Nanobody design against plant LSm1

A phenylalanine in a loop between two strands is the most distinctive residue at this site on U6 snRNA-associated Sm-like protein LSm1, from Mesangiospermae. The binder was a nanobody (VHH) of 118 residues. All structures and outcomes here came from prediction, and binding was never measured.

Target sequence: MSWASPEDIYLSTSLASYLDKKLLVLLRDGRKLLGTLRSFDQFANAVLEGACERVIVGEIYCDIPLGLYIIRGENVVLIGELDVDKEELPPHMTRVPEAEIRRAQKAEREATDLKGTMRKRMEFLDMD

Starting nanobody: QVQLVESGGGLVQAGGSLRLSCVVSGSTISDQIAGWYRQAPGKQRELVAAILPSGSTNYVDSVKGRFTISKDNAKKTVYLQMNSLKPEDTADYFCNLRLYGGGSRSVWGQGTQVTVSS

Folding the sequences together gives this model.
Amino acid sequence: MSWASPEDIYLSTSLASYLDKKLLVLLRDGRKLLGTLRSFDQFANAVLEGACERVIVGEIYCDIPLGLYIIRGENVVLIGELDVDKEELPPHMTRVPEAEIRRAQKAEREATDLKGTMRKRMEFLDMD
Amino acid sequence: QVQLVESGGGLVQAGGSLRLSCVVSGSTISDQIAGWYRQAPGKQRELVAAILPSGSTNYVDSVKGRFTISKDNAKKTVYLQMNSLKPEDTADYFCNLRLYGGGSRSVWGQGTQVTVSS
């Protein structure tokens, strides 16, 4: 996996090697996008084709279709090429409809944010 | 305040053409990403075409070869030329500007309806 810092213009150089590749993109707001890189510019703005948002909550997930999707380079945290052989999630992960994953996502956020429960989580834990 | 005003929508026969215009006030457009989105009844809003600051363009597969996005930076106007229109192109069409340097904000117009009859 390779990526460039969102603060650097070197992100656009990394994007050249990803052209026409299926990517996983982590955004600054925590969203994970899957899609095929079809274009980008010197500002690291990028267009994904056949994009979807992958939402994972515990052991359930949904890939929510987005179609053609624009990413502004300043919002990118991490980019990685998806390995064709490893596109599948672990077998115990269960696909659910969008409405169900959004409900689960909202519940997890409310438990984390509204009660000031930051003490339940050490700063090194992954919040996905 | 940045404002986007779409025009050019209407009723047209299948096979016909329309040109949509989006006039931007309160900002330049040369360094921004502009796009046209559409939303049909009961469907989610989808990106139809985008034009990047470089001038590079992208299109959803269903409109490739029929629609052309363009812009005029001096007039602060974004265009969508729609040719060979089909009934499935019927939707509200929205202009979008993704502002750079201001916290990566997105601004939308109010939309213009395109109805394609058979």

Residues are numbered sequentially along each chain, with no antibody numbering scheme. Every replacement was made in the nanobody, on the best design so far, and judged against that design. The starting design could not be placed on the target with confidence.

Trial 1. N58M, in CDR2, ranked worse than the starting design. It exchanged a polar amide for a longer, hydrophobic side chain. Neither version had a dependable pose, so contacts could not explain the difference.

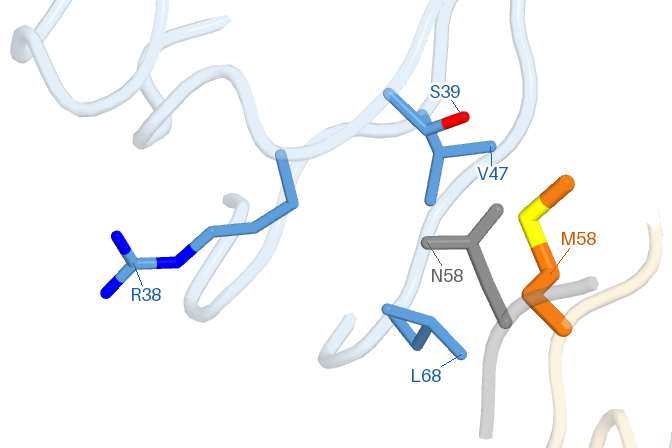
N58M near target Arg38, Ser39, Val47 and Leu68, with the old side chain in gray, the new one in orange and target residues in blue. These views use one predicted model apiece and draw its polar contacts as dashes; the text counts only contacts that most of the models share.

Trial 2. S54N, also in CDR2, was predicted to stabilize the complex and was carried forward. A confident pose emerged, in which Asn54 hydrogen-bonded to the backbone of target Phe40 and lay against Asp41. The amide reaches farther than a serine hydroxyl, which may have let it anchor the loop to this strand.

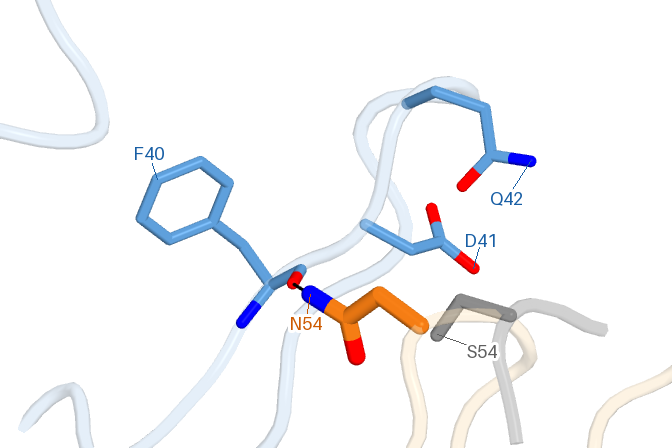
S54N with target Phe40, Asp41 and Gln42.

Trial 3. G103L, in CDR3, left predicted affinity about the same and was not kept. Gly103 had made a backbone hydrogen bond to target Arg72, whereas leucine only grazed Asn75. The binder's Arg98 gained contact with Arg72, perhaps offsetting the loss.

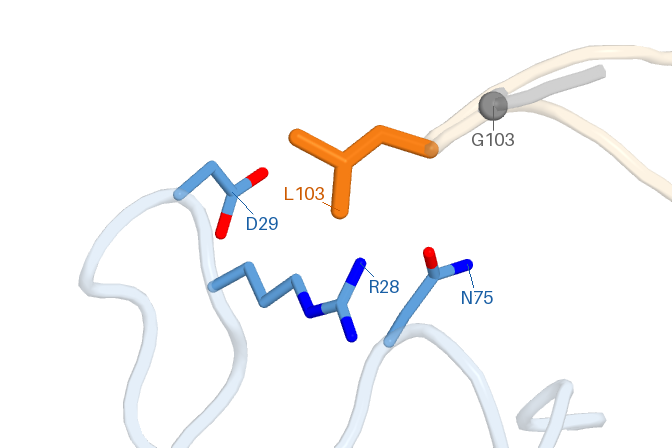
G103L with target Arg28, Asp29 and Asn75, the old binder laid onto the new pose.

Trial 4. N54I ranked worse. Asparagine had bonded to the target's Phe40 backbone and touched Asp41, but with isoleucine the pose became uncertain. An isoleucine side chain cannot hydrogen-bond, which supported the idea that this position needed a polar group with enough reach.

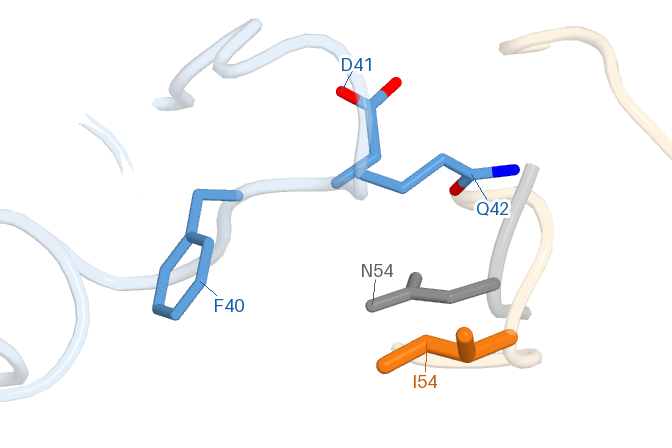
N54I with target Phe40, Asp41 and Gln42.

Trial 5. N58Y was predicted to destabilize the complex greatly. In the best design so far, Asn58 hydrogen-bonded to target Ser39 and packed against Val47 and Leu68. Tyrosine gave no reliable pose, possibly because its ring was too bulky and its hydroxyl too distant to preserve that bond.

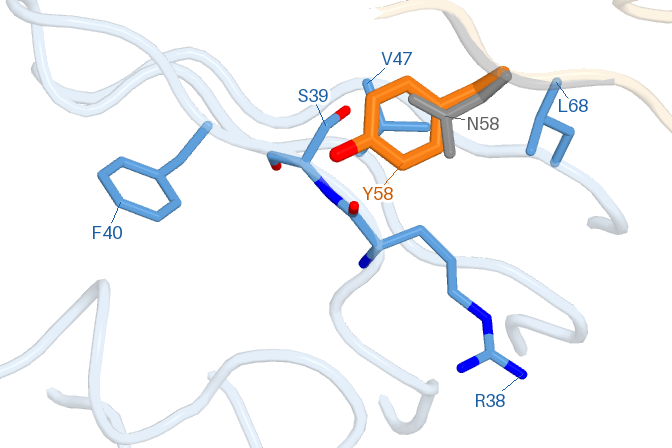
N58Y laid onto the earlier design's pose, with target Arg38, Ser39, Phe40, Val47 and Leu68.

Trial 6. With N58V, predicted affinity was far lower, and the pose was again in doubt. Valine is compact and might have suited target Val47 and Leu68, but it offers Ser39 no hydrogen bond. Small size alone appeared to be insufficient.

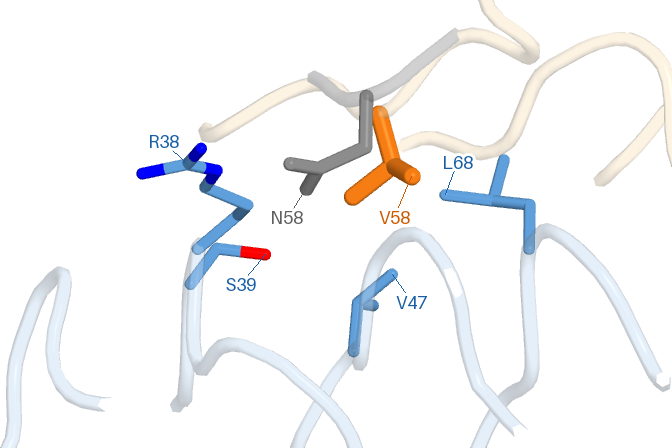
N58V laid onto the earlier design's pose, with target Arg38, Ser39, Val47 and Leu68.

Trial 7. L52P+S56H, both in CDR2, ranked far worse and left no trustworthy pose. Leu52 had rested across target Ser39, Phe40, Asp41 and Val47, while Ser56 only brushed Ser39 and Phe40. Proline could have removed that broad packing and distorted the loop, but neither replacement was tested alone.

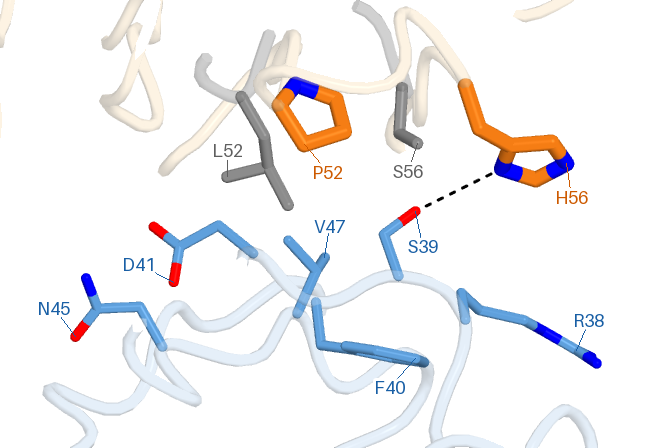
L52P+S56H with target Arg38, Ser39, Phe40, Asp41, Asn45 and Val47.

Trial 8. A50D, in CDR2, was predicted to be very harmful. The methyl group of Ala50 had packed against target Ile70, and with aspartate the binder could no longer be placed confidently. Pressing a larger, charged group against a hydrophobic residue was probably costly.

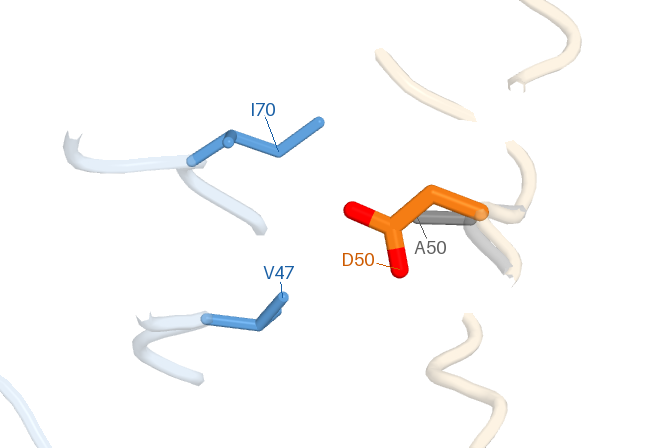
A50D laid onto the earlier design's pose, with target Val47 and Ile70.

Trial 9. D31Y, in CDR1, lowered predicted affinity sharply, and confidence in the pose was lost. Asp31 had made no consistent contact with the target, so the contacts did not account for this result.

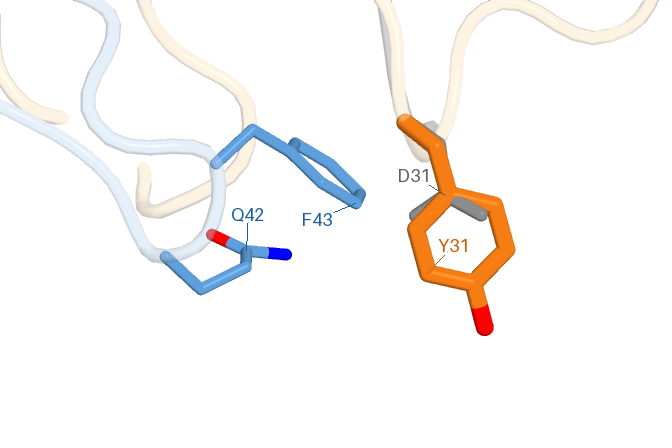
D31Y laid onto the earlier design's pose, with target Gln42 and Phe43.

Trial 10. A50F ranked far worse, with no dependable pose in place of alanine's contact with target Ile70. Since both a charged and a hydrophobic replacement had fared badly here, the likeliest limit was room for anything much larger than a methyl group.

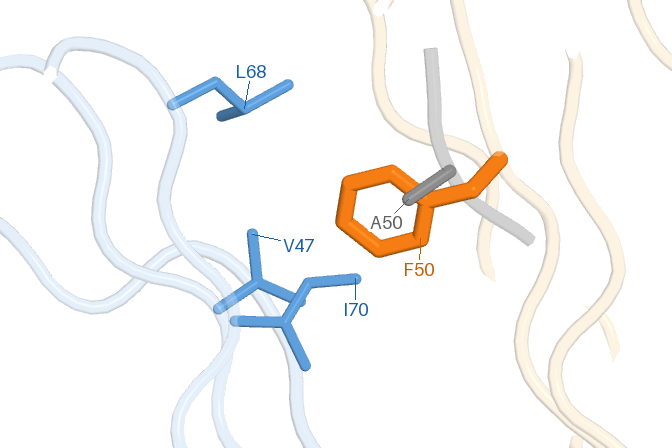
A50F with target Val47, Leu68 and Ile70.

Trial 11. D31S was predicted to destabilize the complex severely and also left the pose uncertain. Serine is small, so bulk could not explain both results at this position. Aspartate may have contributed through its charge or by shaping CDR1, though no contact showed this.

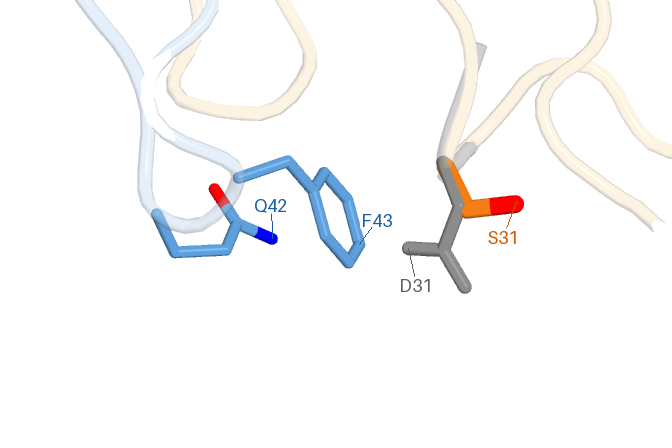
D31S laid onto the earlier design's pose, with target Gln42 and Phe43.

Trial 12. N58T was predicted to be helpful and joined S54N in the best design so far. Threonine retained the hydrogen bond to target Ser39 and the packing on Val47, while trading contact with Leu68 for Arg38. The binder's Arg98 also came to rest against Arg72. Threonine resembles valine in shape but carries a hydroxyl, suggesting that a short hydrogen-bonding side chain was what methionine, tyrosine and valine had all failed to supply.

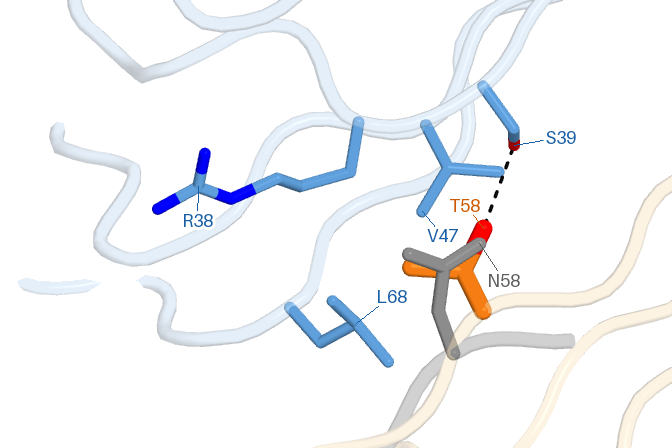
N58T with target Arg38, Ser39, Val47 and Leu68.

Trial 13. P53S+R98E, in CDR2 and CDR3 respectively, gave higher predicted affinity, and both were kept. Pro53 had only skimmed target Asp41 and Asn45. Serine, which brings a hydroxyl and a free backbone NH, bonded to Asp41 through both backbone and side chain, hydrogen-bonded to Gln42 and packed against Phe43. Arg98 had lain against target Arg72 with a backbone hydrogen bond, placing like charges together, whereas Glu98 formed a salt bridge with it. Elsewhere, binder Asp31 gained contact with Phe43, and binder Ser104 gained hydrogen bonds to Arg72 and Glu74. Both replacements made chemical sense, but their contributions could not be separated.

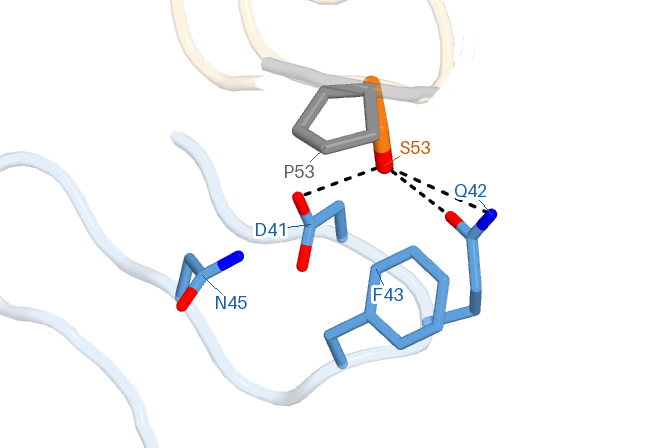
P53S with target Asp41, Gln42, Phe43 and Asn45.

Trial 14. S56K+L99I, in CDR2 and CDR3, was predicted to be harmless but brought no gain and was dropped. Lys56, like serine, made only glancing contact with target Ser39 and Phe40. Ile99 kept the backbone hydrogen bond that leucine had made to Arg72.

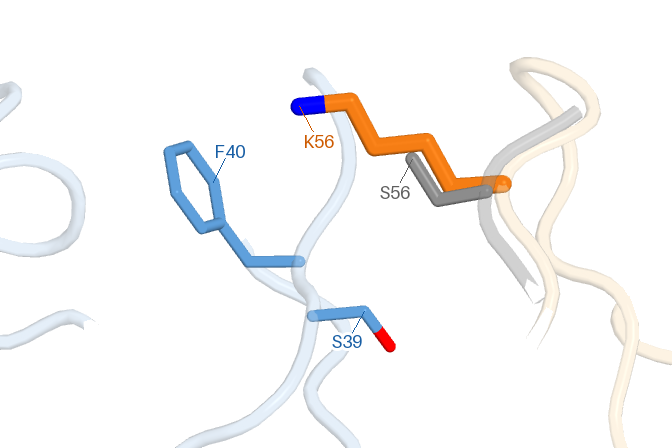
S56K with target Ser39 and Phe40.

Trial 15. Q32D, in CDR1, ranked better and was carried forward. Neither glutamine nor aspartate touched the target consistently, and binder Ser104 lost its hydrogen bond to Arg72. The contacts therefore did not explain the gain; an indirect effect on loop shape or charge was possible.

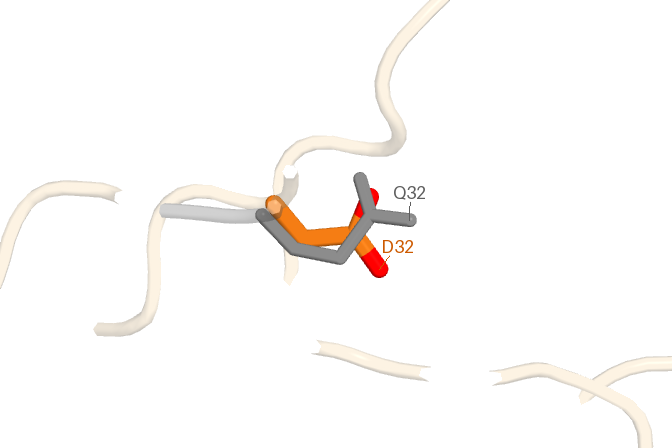
Q32D, with no target residue close enough to be drawn.

Trial 16. L99I, now on its own, made no appreciable difference to predicted affinity and was not retained. The hydrogen bond to target Arg72 persisted. It came from the binder's backbone, which probably explained why either isomer served.

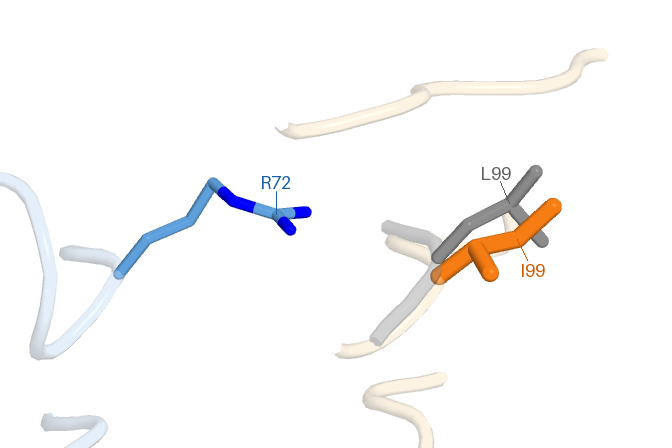
L99I with target Arg72.

Trial 17. R105K, in CDR3, ranked about level with the best design so far, which stayed unchanged. Both side chains are positively charged and only grazed target Arg72, so little changed at the interface.

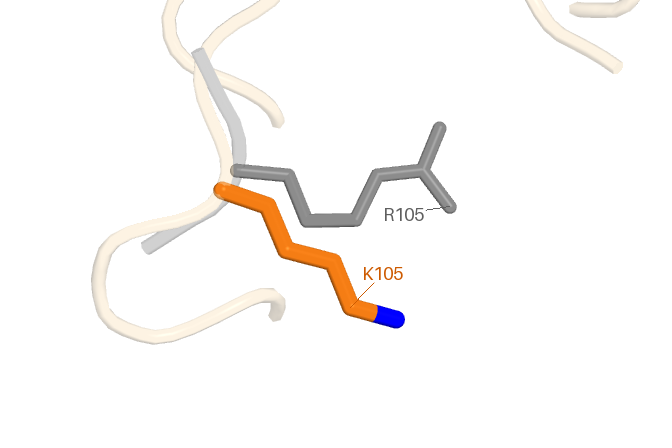
R105K, with no target residue close enough to be drawn.

The best design overall came from trial 15 and carried Q32D+P53S+S54N+N58T+R98E. It ranked far better than the start and had a confident predicted interface.

Final nanobody: QVQLVESGGGLVQAGGSLRLSCVVSGSTISDDIAGWYRQAPGKQRELVAAILSNGSTTYVDSVKGRFTISKDNAKKTVYLQMNSLKPEDTADYFCNLELYGGGSRSVWGQGTQVTVSS

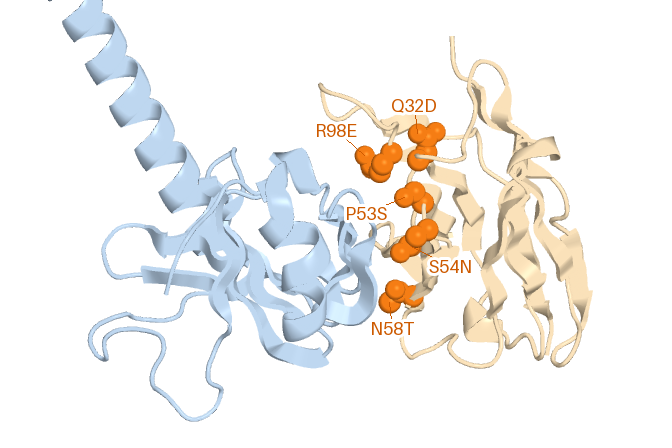
The whole final complex, with the target in pale blue, the binder in pale orange and side chains that differ from the start as orange spheres.

The predictions favored a CDR2 of mostly compact side chains laid along target Arg38 to Phe43. Binder Ser53 bonded to Asp41 and Gln42, Asn54 to the Phe40 backbone, and Thr58 to Ser39, while Leu52 supplied broad packing. Target Phe43 was met by binder Asp31, Ser53 and Tyr100. The hydrophobic patch around target Ile70 took binder Ile33, framework Leu47 and a small residue, alanine, at position 50.

In CDR3, the favored arrangement set acidic Glu98 opposite target Arg72, although that replacement was only tested with P53S. The backbones of binder Leu99 and Gly101 also bonded to Arg72, and Ser104 bonded to Glu74 and Asn75. In the framework, Lys64 formed a salt bridge with target Glu49, while nearby Asp61 posed a like-charge pairing that no trial addressed. Aspartate was preferred at binder positions 31 and 32, for reasons the contacts left unclear, and positions 56, 99, 103 and 105 tolerated the replacements tried.

The predictions argued against enlarging Ala50, replacing Asp31, putting nonpolar or bulky side chains at 54 or 58, and combining proline at 52 with histidine at 56.